# Side-chain replacements in a nanobody against a bacterial serine aminopeptidase S33 domain protein

The target was a bacterial serine aminopeptidase S33 domain-containing protein: MSTQGNPFLHNPHLDGDAFFWPAGRTGILLSHGFTATTAEIRPLAEKLHEKGYTVAAPLLPGHGTSPEDLNRVRWQDWARCGQDTLDRLFETCERVLVGGESMGGLLALTLASQNPKVAGLLLYAPAIVLNMGPADLAKLYLGAPFVTQVPRASLDNGQSWQGYPGLPLKGAIELLAFGKATRAQLSKIHQPLLLFQGRFDTTVAPKAGDIILDGVASTVKTRYWMEKSHHTLTLDVELDEIADRTIEFIEQLLLH

The starting nanobody, numbered sequentially along its chain: EVQLQASGGGFVQPGGSLRLSCAASGYPVSRVSMGWFRQAPGKEREFVSAIRGLSKGTTYYADSVKGRFTISRDNSKNTVYLQMNSLRAEDTATYYCAPVWWYNDDSVTPMYDYWGQGTQVTVSS

All structures and binding effects described here were predicted by computation, and none was measured.

## 1. S33I and G53L

Against the target, the S33I/G53L form was predicted to perform far worse than the starting nanobody, which remained the reference. In CDR1, S33 had hydrogen-bonded to target E248 and, through its backbone, to target Q252, while G53 in CDR2 had only grazed E248. The mutant could not be placed reliably on the target. Added bulk may have crowded this area, but the two replacements could not be judged separately.

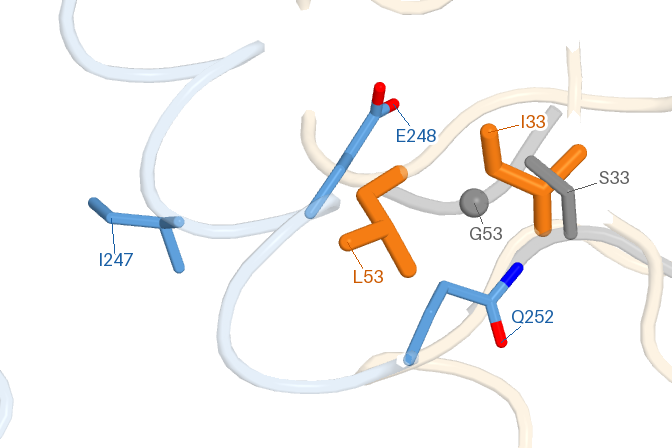
S33I and G53L near target I247, E248 and Q252, with old side chains gray, new ones orange and target residues blue. The close-ups each come from a single predicted structure, whose polar contacts are dashed; only those that persist from model to model count as bonds in the text.

## 2. Y27F

With Y27F, the predicted association with the target improved, and this mutant became the reference. Both the old and new CDR1 rings rested against target L255. Removing the hydroxyl may have suited that nonpolar neighbor, although the unchanged contact did not itself explain the gain.

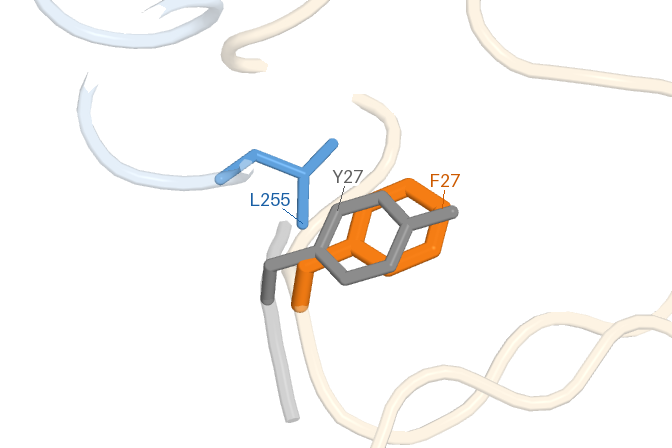
Y27F beside target L255.

## 3. R52M

For R52M, computed binding deteriorated sharply, and the reference was kept. R52 in CDR2 had formed a salt bridge with target E248, hydrogen-bonded to target Y224, and lain against both Y224 and the like-charged target R245. Methionine offered length without the charge or hydrogen-bond donors, and no dependable binding mode emerged. Arginine's polar interactions therefore seemed to outweigh any repulsion from R245.

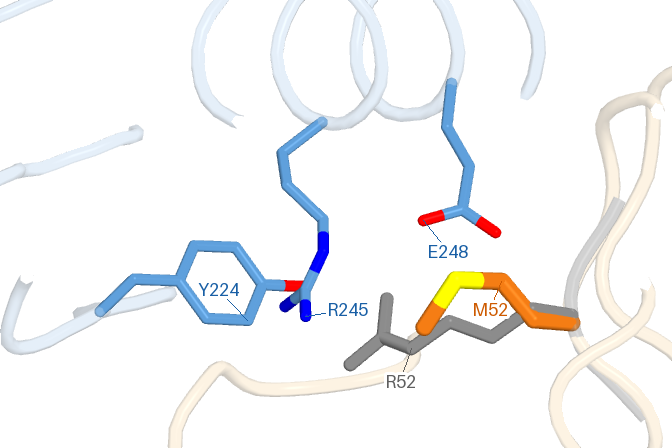
R52M, laid onto the earlier design's pose, with target Y224, R245 and E248.

## 4. G53A and W102F

The G53A/W102F form fared far worse than the reference in the prediction and was dropped. Both original residues had made backbone hydrogen bonds, G53 to target E248 and W102, in CDR3, to target T222. Such bonds can survive a side-chain change in principle, yet the mutant's position was uncertain. Either replacement might have disturbed the loop shape that presented them.

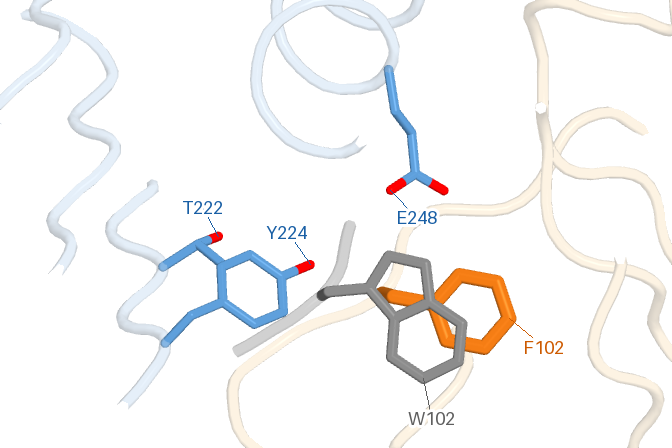
W102F with target T222, Y224 and E248.

## 5. Y103R

With Y103R, the modelled association strengthened, and this replacement joined Y27F in the reference. Tyrosine and arginine at this CDR3 position made the same backbone-to-backbone hydrogen bond with R223, in a target strand. No new side-chain contact accounted for the improvement.

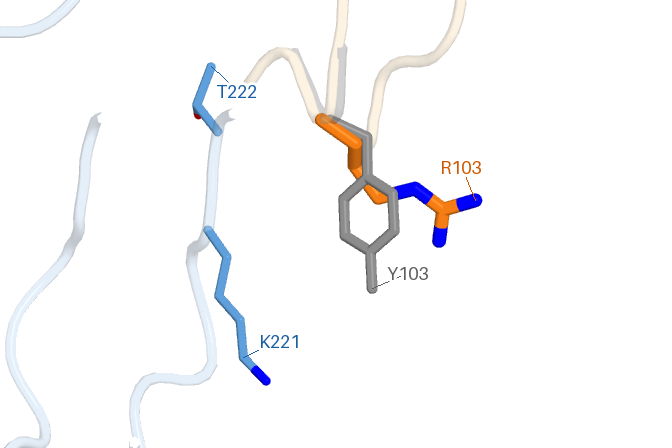
Y103R near target K221 and T222.

## 6. R103Q

For R103Q, predicted binding persisted essentially unchanged, so the reference kept arginine. Glutamine preserved the backbone bond to target R223, suggesting that a positive charge was unnecessary here.

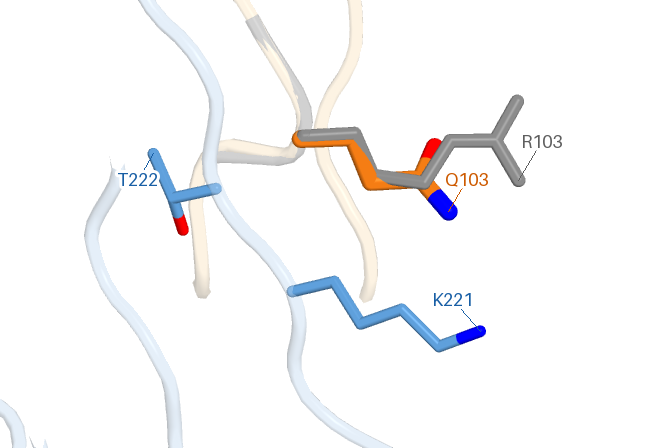
R103Q near target K221 and T222.

## 7. G53Y and R103Y

The G53Y/R103Y form was predicted to perform far worse than the reference and was discarded. The backbone bonds from G53 to target E248 and from R103 to target R223 gave way to an unresolved binding mode. Because R103Y merely restored the tyrosine of mutant 2, which had a defined interface, the collapse pointed to G53Y. Glycine probably allowed a close approach or a backbone conformation that tyrosine could not.

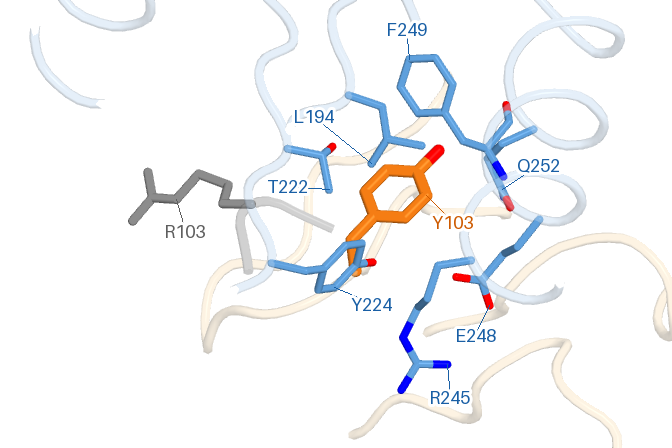
R103Y, laid onto the earlier design's pose, with target residues including T222, Y224, R245 and E248.

## 8. V32E

With V32E, the computed association weakened greatly, and valine was retained. V32 in CDR1 had nestled against target E251, Q252 and L255, whereas the mutant found no convincing placement. Glutamate plausibly brought a negative charge too close to E251 while removing a compact nonpolar partner for L255.

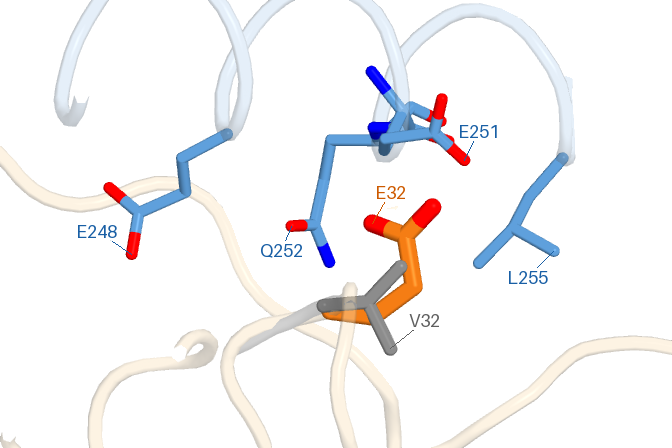
V32E, laid onto the earlier design's pose, with target E248, E251, Q252 and L255.

## 9. R31K

For R31K, modelled binding stayed about level with the reference, which was unchanged. R31 in CDR1 had both touched target E251 and formed a salt bridge with it. Lysine kept the contact without the bridge, so that particular ion pair appeared dispensable, at least while the side chain remained flexible and positive.

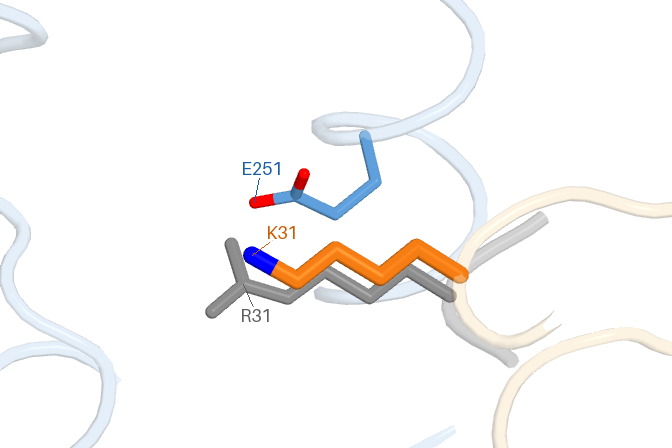
R31K beside target E251.

## 10. R31Y

The R31Y form was expected to bind less well than the reference and was not adopted. Tyrosine touched target K51 and E251 but made no salt bridge, and the binder's V32 lost contact with E251. Since lysine had managed without the bridge, the likelier costs were the missing positive charge or the ring's effect on its neighbor.

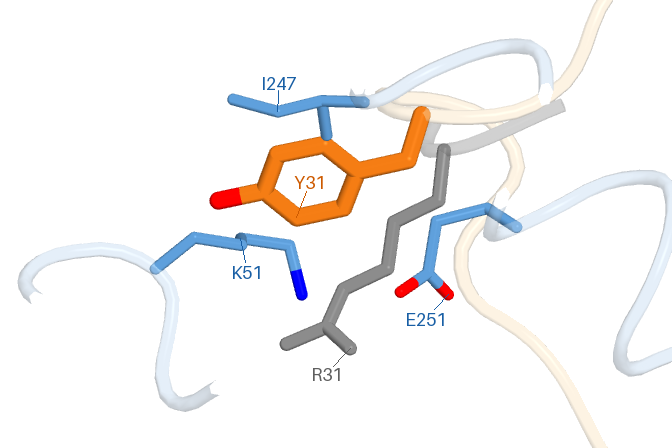
R31Y with target K51, I247 and E251.

## 11. R103E

With R103E, the predicted association held, and the reference again kept arginine. The backbone bond to target R223 survived, although the binder's R31 no longer rested on target E251. Positive, neutral and negative side chains had now served about equally at position 103, consistent with a contact made through the main chain.

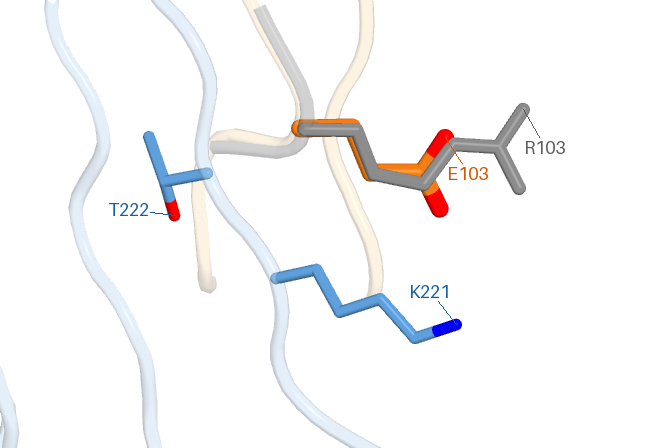
R103E near target K221 and T222.

## 12. S33L and V100T

For S33L with V100T, computed binding improved greatly, and both were carried into the new reference. L33 gave up serine's hydrogen bond to target E248, while positions 33 and 100, the latter in CDR3, kept their backbone bonds to target Q252.

The larger changes lay elsewhere. In CDR2, G53 gained a backbone hydrogen bond to target R245, L54 gained contact with target E248, and S55 hydrogen-bonded to target D244. In CDR3, R103 lost its bond to target R223, and D105 lost its contact with target Y224 and its salt bridge with R245. The binder seemed to have settled more closely against the target helix through CDR2, though neither replacement could be credited alone. Leucine's acceptance also showed that position 33 did not have to be small or polar.

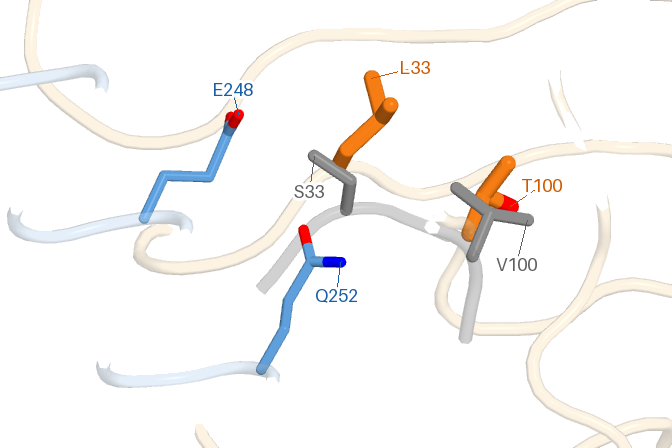
S33L and V100T with target E248 and Q252.

## 13. R52D and R103E

The R52D/R103E form performed far worse than the reference in the model and was set aside. R52 had still engaged target Y224, R245 and E248, whereas R103 only brushed target K221, T222 and R223. The mutant had no reliable orientation. R52D was the likelier cause: R103E had been tolerated earlier, and aspartate put a short, negative side chain where arginine had paired with E248.

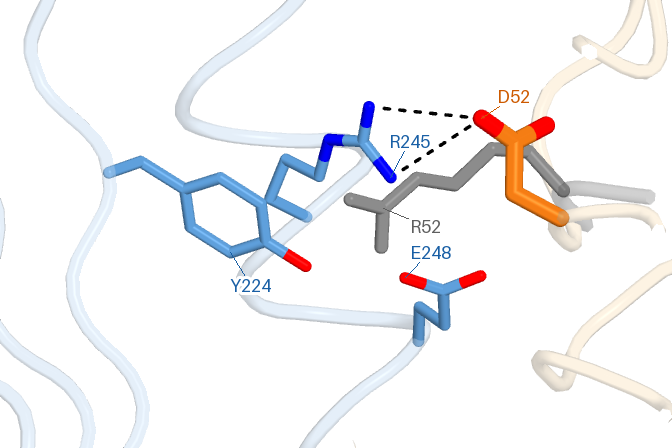
R52D with target Y224, R245 and E248.

## 14. L54N and W101N

With L54N and W101N, the predicted association deteriorated severely, and neither was kept. L54 in CDR2 had lain across target D244, I247 and E248, and W101 in CDR3 had covered target V220, F249, Q252 and H256. No trustworthy complex resulted. Small polar amides probably could not replace so much nonpolar surface, but their individual shares of the loss were unknown.

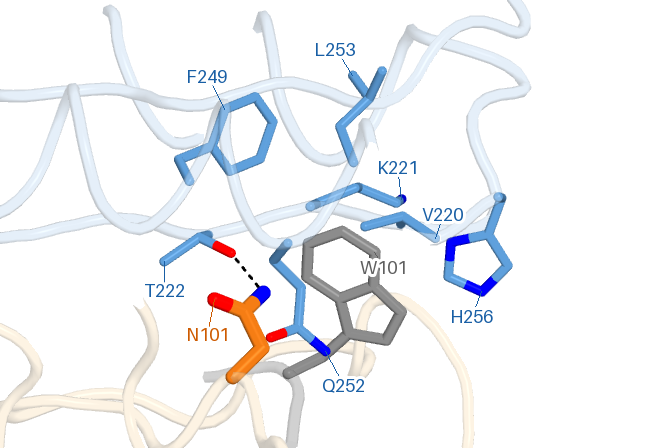
W101N with target residues including V220, F249, Q252 and H256.

## 15. L54F

For L54F, expected binding declined, and leucine stayed. Phenylalanine reached the same target residues, D244, I247 and E248, but the binder's S55 lost its hydrogen bond to D244. The larger ring may have nudged the loop, which suggested that shape mattered as well as hydrophobicity.

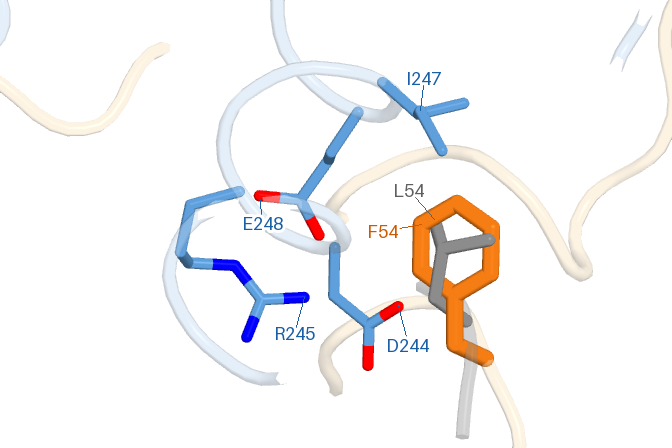
L54F with target D244, R245, I247 and E248.

## 16. G53Y and S55Y

The G53Y/S55Y form was predicted to perform far worse than the reference and was rejected. G53 had made backbone bonds to target R245 and E248, and S55 had bonded to target D244. With the aromatic rings in place, the model could not settle on a binding mode. G53Y was already suspect, so the result said little about S55Y itself.

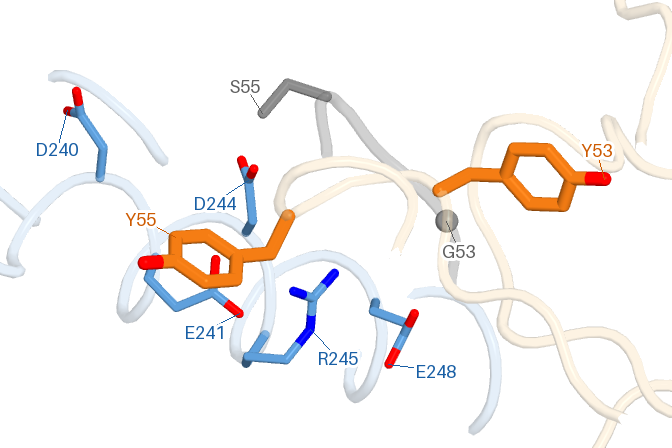
G53Y and S55Y, laid onto the earlier design's pose, with target residues including D244, R245 and E248.

## 17. L54K and S55K

With L54K and S55K, the computed association worsened markedly, leaving the reference unchanged. L54 had covered target D244, I247 and E248, with S55 bonded to D244, but the mutant could not be positioned with any certainty. Although lysines might seem suited to these acidic neighbors, one or both may have spoiled the close fit or been repelled by target R245.

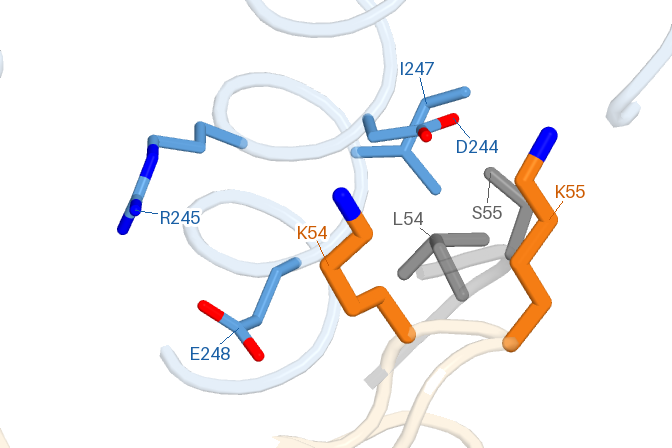
L54K and S55K with target D244, R245, I247 and E248.

## The resulting design and the target's preferences

The best design was mutant 12, which carried Y27F, S33L, V100T and Y103R and was predicted to bind far better than the starting nanobody: EVQLQASGGGFVQPGGSLRLSCAASGFPVSRVLMGWFRQAPGKEREFVSAIRGLSKGTTYYADSVKGRFTISRDNSKNTVYLQMNSLRAEDTATYYCAPTWWRNDDSVTPMYDYWGQGTQVTVSS

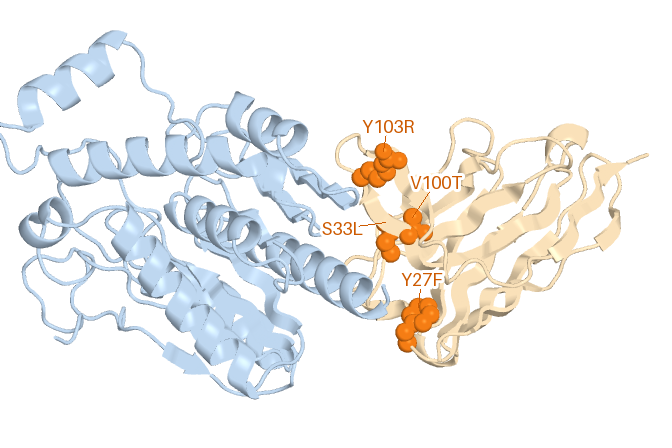
The whole final complex, with the target pale blue, the binder pale orange and side chains that differ from the start as orange spheres.

Its confidently modelled interface spanned a target helix and the adjacent strand. Along the helix, the predictions favored arginine at binder position 52, reaching target E248 and the strand's Y224, followed by glycine at 53 and leucine at 54, with S55 bonded to target D244. Further along, they favored phenylalanine at 27 against target L255, compact nonpolar valine at 32, and arginine or lysine at 31 beside target E251. L33 and T100, whose backbones held target Q252, were supported only as a pair.

In CDR3, W101 covered the patch around target V220 and F249, which appeared to call for a large nonpolar side chain, although W101 was never replaced alone. The backbones of W102 and N104 bonded to target T222 and K221, while P99 and M111 lay against target L255. Position 103 accepted arginine, glutamine or glutamate about equally when tested singly.

The predictions argued against removing the arginine at 52, placing an acid at 32, or putting aromatic rings at 31, 53 or 54. Every mutant lacking G53 fared far worse, as did the one with lysines at both 54 and 55. Overall, they favored a closely fitting CDR2, nonpolar cover for the target's hydrophobic residues, and positive charge at selected positions facing its glutamates.